# Designing a minibinder against an AAA+ lid domain protein

A protein surface that mixes hydrophobic side chains with charged ones poses a chemical problem: a binder must cover the former without stripping water from charges it cannot pair. The target here, a eukaryotic AAA ATPase AAA+ lid domain-containing protein, presented such a surface across its helices and loops.

Target sequence: MADRRGAAAAVEKRIYIPLPDEPCRRQLLEINLRGVKVDASLDLDAMAKSLEGYSGADVTTLCRDAALMSMRRRIRGLRPDEIRSLPPEELDVPITAEDLTAARNKISPSVSQADVKKYLEWMNEYGSA

The starting design was a helical minibinder of 71 residues that could not be placed reliably on the target.

Starting sequence: DPSDEDKEIVKALAYRLLKLARESGDEKMEKFVEKFLEEAEDEDDEDKLEDMLYILLMVLRKYIAKIRKNR

This is the structural model for those sequences.
């Protein structure tokens, strides 16, 4: 685990996992949205491009938050007893680009681009086989 | 308290799934939801409650699709 004294100590015994590139982020979006209804106009290529600097865990969290946002959008203003009476089909609302964008704006990237460059330099020195 | 509101939403959605399971005669789903409700009642961590909401949403979607297919 990283401590506050230095990044080199944080990676001493661990293999640095590189941040996903754009094609990998695109695949992560598909994997994490599998089984969730998505709006047909959702442009996952554009979304993957916008997620530079996000880790795989960040992409997973983003997809989870977006799915919750679509559900919360449907139940906004409803009382718990109204939610209990809601037809289940009303909760199966497609995730929109707006839902993913809102989730992205809520989640900061795990590392800055400057920090990404430093991690890559460490990978070349400490993390290679 | 935001965690109290999230807890009530989790419980409301869980009760909705429970109603669906009872209408289907699905005892395994009933037991799953009853255990889920017990865990939700004791959970005060907002991040965990959001994870529970996500699980409920995914289970509800799959269960609705299953029932629709088996009409």
């Amino acid at each position: 685990m990283a401590d506050r004294r230095g990044a080199a100590a944080a990676v001493e015994k661990r293999i640095y996992i590189p941040l996903p590139d754009e094609p990998c982020r695109r695949q992560l979006l598909e994997i994490n949205l599998r089984g969730v209804k998505v709006d047909a106009s959702l442009d996952l290529d554009a979304m993957a491009k916008s997620l530079e600097g996000y880790s795989g865990a960040d992409v997973t969290t983003l997809c989870r938050d977006a799915a919750l946002m679509s559900m919360r959008r449907r139940i906004r203003g409803l009382r718990p007893d109204e939610i209990r009476s809601l037809p289940p089909e009303e909760l199966d609302v497609p995730i929109t680009a707006e839902d993913l964008t809102a989730a992205r704006n809520k989640i900061s990237p795990s590392v800055s681009q400057a920090d990404v460059k430093k991690y890559l330099e460490w990978m070349n020195e400490y993390g290679s086989a | 308290d935001p965690s109290d509101e999230d807890k009530e939403i989790v419980k409301a959605l869980a009760y909705r799934l429970l109603k669906l399971a009872r209408e289907s005669g699905d005892e395994k789903m009933e037991k799953f939801v009853e255990k889920f409700l017990e865990e939700a009642e004791d959970e005060d961590d907002e991040d965990k409650l959001e994870d529970m909401l996500y699980i409920l949403l995914m289970v509800l979607r799959k269960y609705i699709a299953k029932i629709r297919k088996n009409r």

All structures and binding outcomes here were predicted by computation, and none came from an assay. A script chose the replacements, applying each set to the best design so far, called the template. Residues belong to the binder unless identified as the target's.

## Arginines on helices 1 and 3

Introducing L53I and R61I into helix 3 lowered predicted affinity. Neither this design nor the start had a dependable binding geometry, so contacts could not explain the difference. The start remained the template.

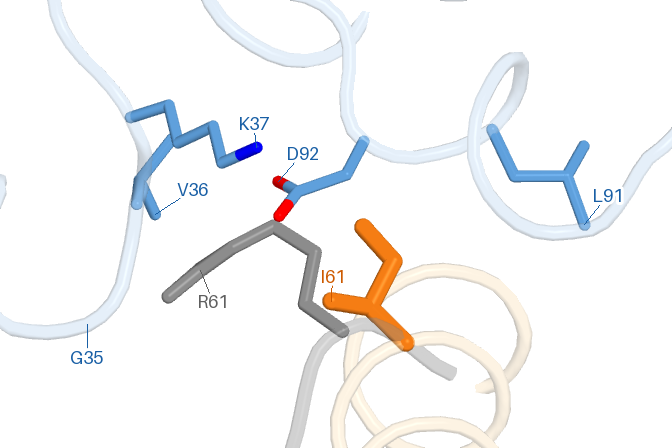
R61I with target G35, V36, K37, L91 and D92; close-ups show the old side chain in gray, the new in orange and target residues in blue. In every panel, a dashed line is a polar contact in that particular model; the text counts only contacts that most of the models share.

With R16L in helix 1, the template was outperformed as a predicted binder. The complex now had a defined arrangement, in which L16 grazed target I83, R84, L86 and L91. Such light contact suggested that removing a positive charge from mostly hydrophobic surroundings, close to target R84, mattered more than added packing. R16L was carried forward.

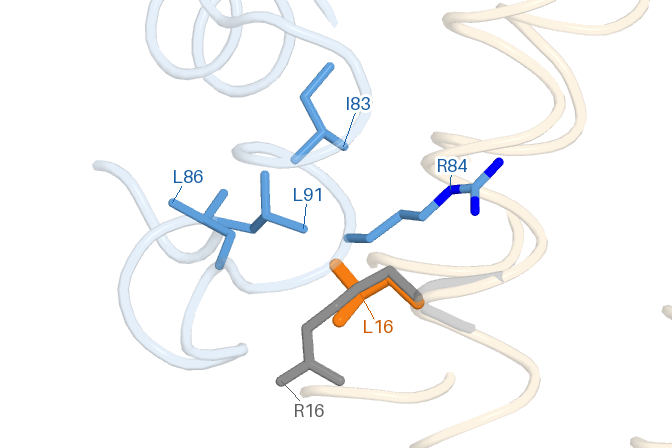
R16L with target I83, R84, L86 and L91, the old binder overlaid on the new pose.

## Packing along the three helices

The effect of A12M and M58R on predicted binding was negative. In helix 1, M12 still lay against target P80 and I83. In helix 3, R58 traded methionine's packing with target L68 and L120 for a hydrogen bond to the backbone of target R34. The binder shifted, drawing I9 and L13 off target I83. Extra bulk at position 12 may have pushed it aside, but neither replacement was isolated. Both were dropped.

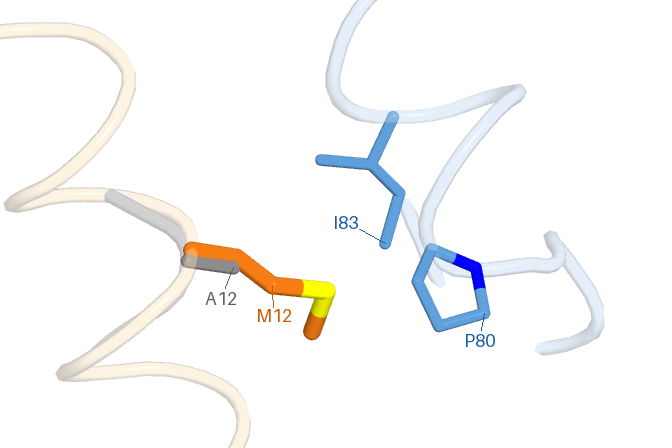
A12M with target P80 and I83, the old binder overlaid on the new pose.

Y15K with K35W registered as strongly unfavorable to predicted binding. Y15 in helix 1 had rested on target R84, and K35 in helix 2 on target W122. The new design could not be positioned with confidence, leaving the cause unclear, and the template stood.

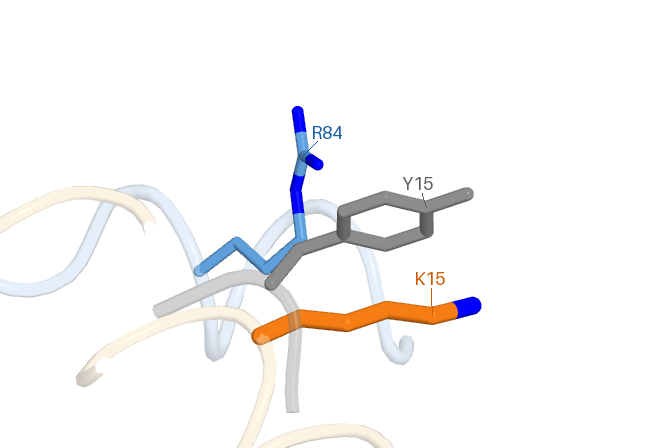
Y15K with target R84.

Once R61N and I64L were in helix 3, the binder was predicted to bind more tightly. N61 kept arginine's contact with target M71 but not target A67. L64 retained the packing against target P88 and L91 and also reached target D92, while Y54 gained a hydrogen bond to target R64. The helix may have seated better, though the credit could not be divided. This design became the template.

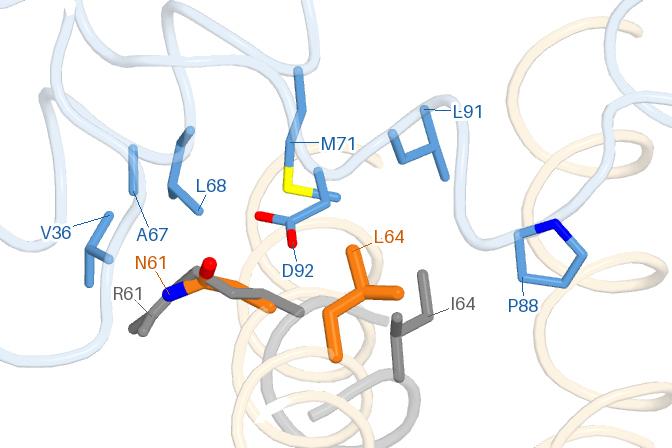
R61N and I64L with target A67, M71, P88, L91 and D92.

## Helix 1 and the surrounding charges

With A12D, the modelled complex seemed far more loosely bound. Aspartate formed a salt bridge with target R84, but it also lay against target P80 and I83, where alanine had been. E8 and I9 lost their respective contacts with those two residues. Desolvating a carboxylate in this nonpolar spot probably cost more than the salt bridge returned, and alanine stayed.

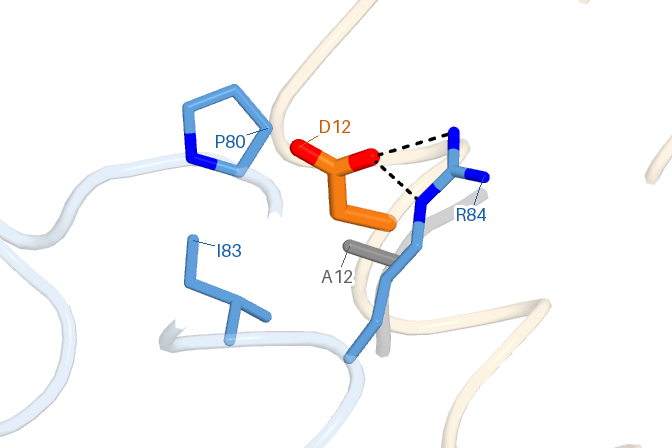
A12D with target P80, I83 and R84.

Introducing E8L and E50R sharply lowered predicted affinity. L8 only brushed target P80, against which glutamate had packed. In helix 3, reversing the charge at position 50 exchanged a salt bridge with target R72 for one with target D65. The binder moved, and I9 and L13 left target I83. The new ion pair apparently failed to compensate for these disturbances, and neither replacement was kept.

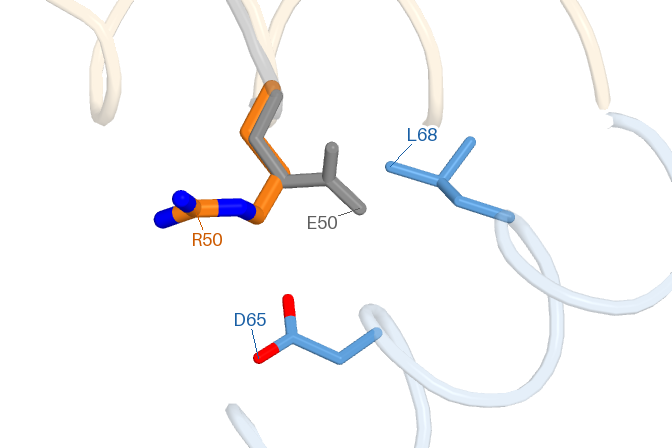
E50R with target D65 and L68, the old binder overlaid on the new pose.

Set against a design carrying E8Y and F32E, the template was by far the better predicted binder. E8 had touched target P80, and F32 in helix 2 had nestled against target Y119, W122 and M123. Afterward no reliable complex emerged. Glutamate would be a poor partner for that largely aromatic cluster, although E8Y may also have contributed. Both were discarded.

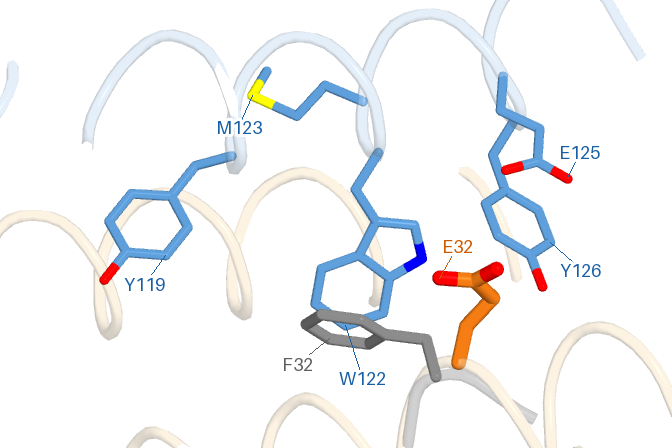
F32E with target Y119, W122, M123, E125 and Y126.

The effect of Y15E on predicted binding was roughly neutral. Glutamate preserved the packing against target R84 and added a salt bridge to it, while E8 lost target P80, L13 lost target I75, and helix 2 rearranged its contacts. Gains and losses may have cancelled. An acid was thus tolerated here, unlike at position 12, but the template kept tyrosine.

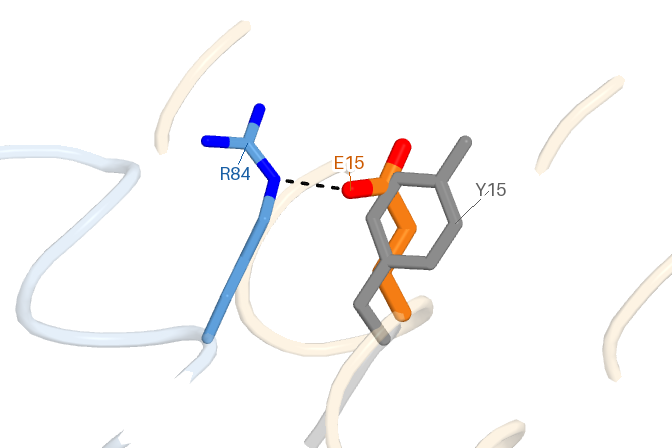
Y15E with target R84.

## The target's loops and central helix

K19R, M58R and N61Y together registered as favorable to predicted binding. Where lysine had no lasting partner, R19 hydrogen-bonded to the backbone of target R84 and L86, a role suited to arginine's reach and multiple donors. R58 gave up packing with target R64, L68 and L120, and position 61 left target M71 to skim target V36 and A67. The backbone bonds were a plausible, unisolated source of the gain. All three replacements entered the template, including M58R, previously part of a losing pair.

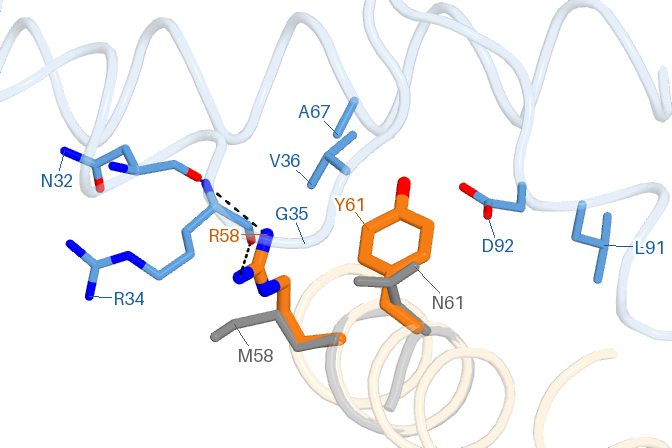
M58R and N61Y with target N32, R34, V36, A67 and D92, the old binder overlaid on the new pose.

Once E34R, F36T and E50D were made, the binder was expected to hold the target more tightly. Positions 34 and 36 in helix 2 made no persistent contact before or after. The shorter D50 kept the salt bridge with target R72 and packed against target L68, despite approaching the like charge of target D65. The binder shifted, bringing L53 onto target L68 and M71. Closer seating of helix 3 may explain the result, though indirect effects from helix 2 remained possible. All three were retained.

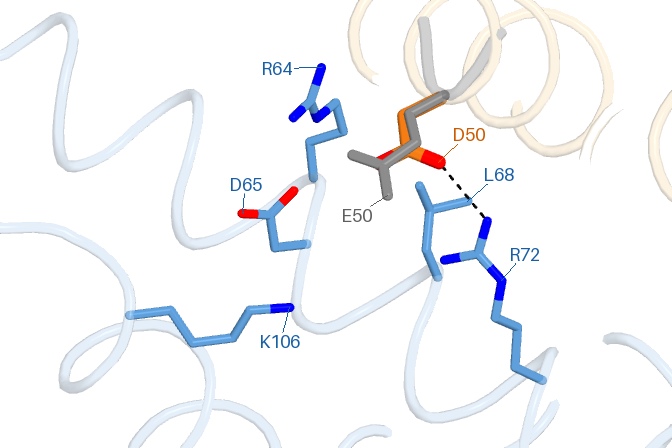
E50D with target R64, D65, L68, R72 and K106.

## The ends of helix 3 and the interface rim

With Y15V, D47E and L64H, the modelled complex seemed much more loosely bound. V15 still touched target R84, and E47 preserved the salt bridge with target R64. H64 gained a hydrogen bond to target D92 but lost leucine's packing with target P88, and Y54 came away from target L68. The lost nonpolar contacts were a reasonable suspect. The template was unchanged.

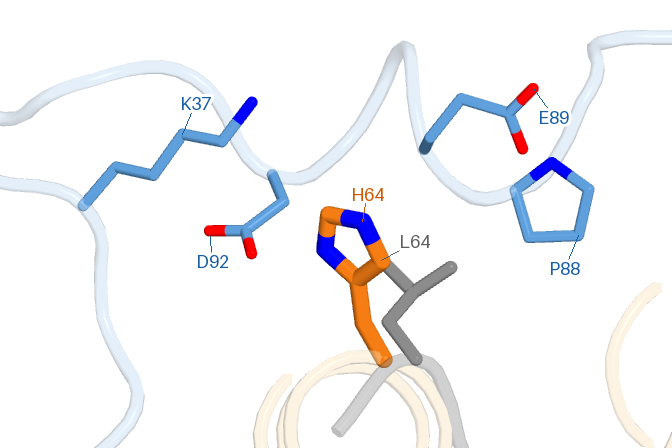
L64H with target K37, P88, E89 and D92.

Introducing Y15H, E46I and K69R kept predicted affinity about level. Histidine's ring lay against target R84 as tyrosine's had, and positions 46 and 69 in helix 3 had no stable target partner in either design. The interface appeared little altered, and the replacements were not carried forward.

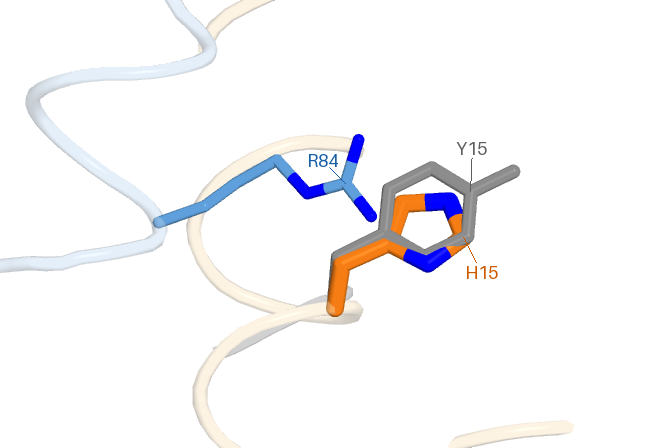
Y15H with target R84.

When D51V, Y61R and R68K went in, the template remained the better predicted binder. V51 could not keep aspartate's salt bridge with target R64, and D47 lost its bridge to the same arginine. K68 lost the bridge to target D92. R61 still packed against target V36 and D92, so the broken ion pairs, particularly around target R64, seemed the likelier cause. The design was set aside.

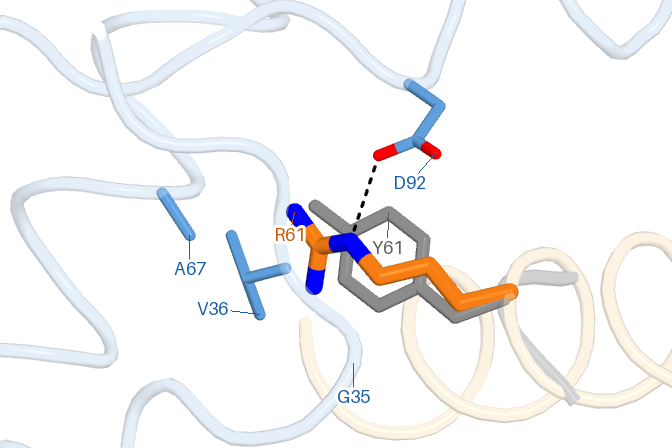
Y61R with target G35, V36, A67 and D92, the old binder overlaid on the new pose.

The effect of V10I and I67V on predicted binding was positive. Position 10 in helix 1 had no sustained target contact with either side chain, and V67 merely lost a glancing touch on target E89. The contacts did not explain the improvement. Both replacements joined the template.

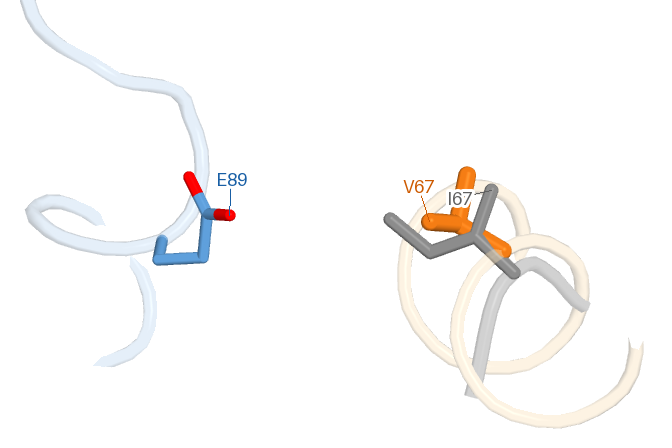
I67V with target E89.

D47E with R68D registered as essentially null for predicted binding. E47 maintained both the salt bridge and the backbone hydrogen bond with target R64. D68 lost arginine's bridge to target D92 but also removed a positive charge from beside target K37, perhaps an even trade. The template stayed as it was.

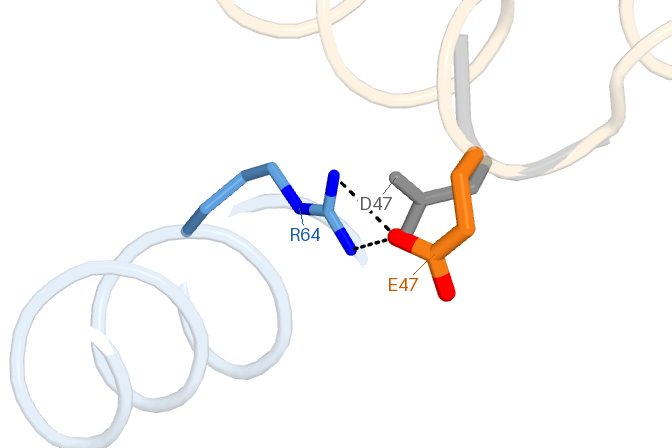
D47E with target R64.

## The leucines of the binding face

Once D47H and L53F were in place, the binder was predicted to bind far more loosely. H47 scarcely reached target R64, forfeiting the salt bridge and backbone hydrogen bond. F53 kept leucine's contacts with target L68 and M71 and added target R72, but Y54, L60 and Y61 lost packing farther along the helix. Loss of the acid, crowding by the ring, or both could have been responsible. Neither replacement was kept.

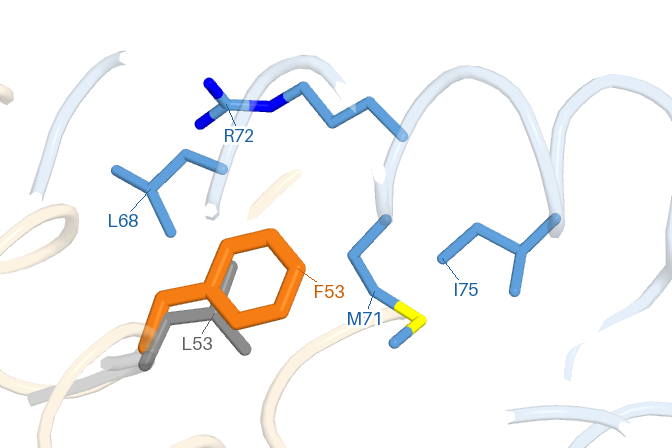
L53F with target L68, M71, R72 and I75.

With L16A and L64F, the computed complex seemed much more weakly held. A16 touched target P88 in place of target R84, while F64 met target P88, E89 and D92 just as leucine had. Elsewhere, the backbone hydrogen bonds linking R19 to target R84 and D47 to target R64 disappeared. Changing side-chain sizes may have disturbed the fit across the interface, and both leucines stayed.

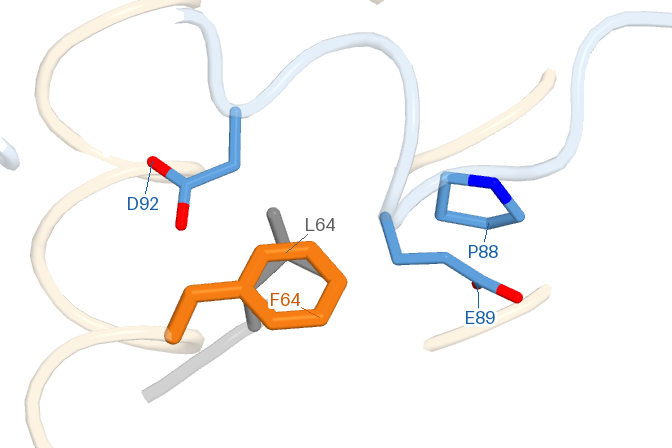
L64F with target P88, E89 and D92.

## The whole interface

The best design was the template established by V10I and I67V, which also carried R16L, K19R, E34R, F36T, E50D, M58R, R61Y (by way of asparagine) and I64L. Its predicted binding was far better than that of the start, and its interface was modelled with confidence.

Final sequence: DPSDEDKEIIKALAYLLLRLARESGDEKMEKFVRKTLEEAEDEDDEDKLDDMLYILLRVLYKYLAKVRKNR

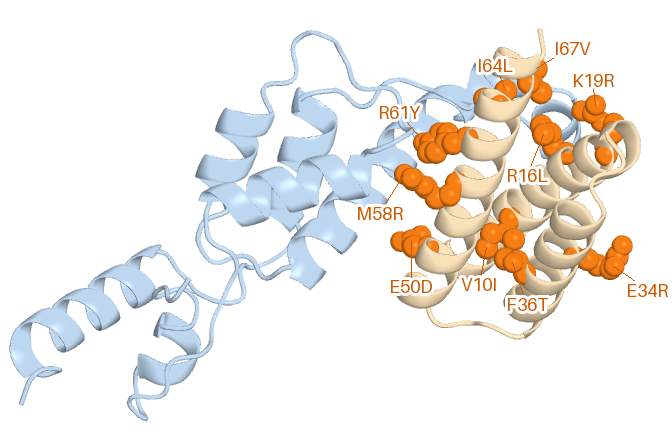
The final complex, with the target in pale blue, the binder in pale orange and side chains that differ from the start as orange spheres.

The predictions favored a hydrophobic stripe on helix 3. L53, Y54 and L57 together covered target A67, L68 and M71, L60 and L64 met the region around target P88, and Y61 lay against target V36 and D92. Acids at one end of the stripe answered the target's arginines: aspartate or glutamate at 47 and aspartate at 51 for target R64, and D50, joined by D6 from helix 1, for target R72. R58 reached the backbone of target N32 and R34.

On helix 1, they favored a small nonpolar residue at 12 against target P80 and I83, and leucine over arginine at 16. I9 and L20 supplied further packing, and R19 bonded to the backbone of target R84. Position 15 accepted tyrosine, glutamate or histidine, and the salt bridge from position 68 on helix 3 appeared dispensable.

The clearest thing to avoid was aspartate at 12. Designs with several replacements also argued, less directly, against removing the acids at 47, 50 and 51, enlarging 12, shrinking 16, replacing E8 or F32, or putting rings at 53 and 64. A new salt bridge was not enough to improve predicted binding when neighboring packing was lost.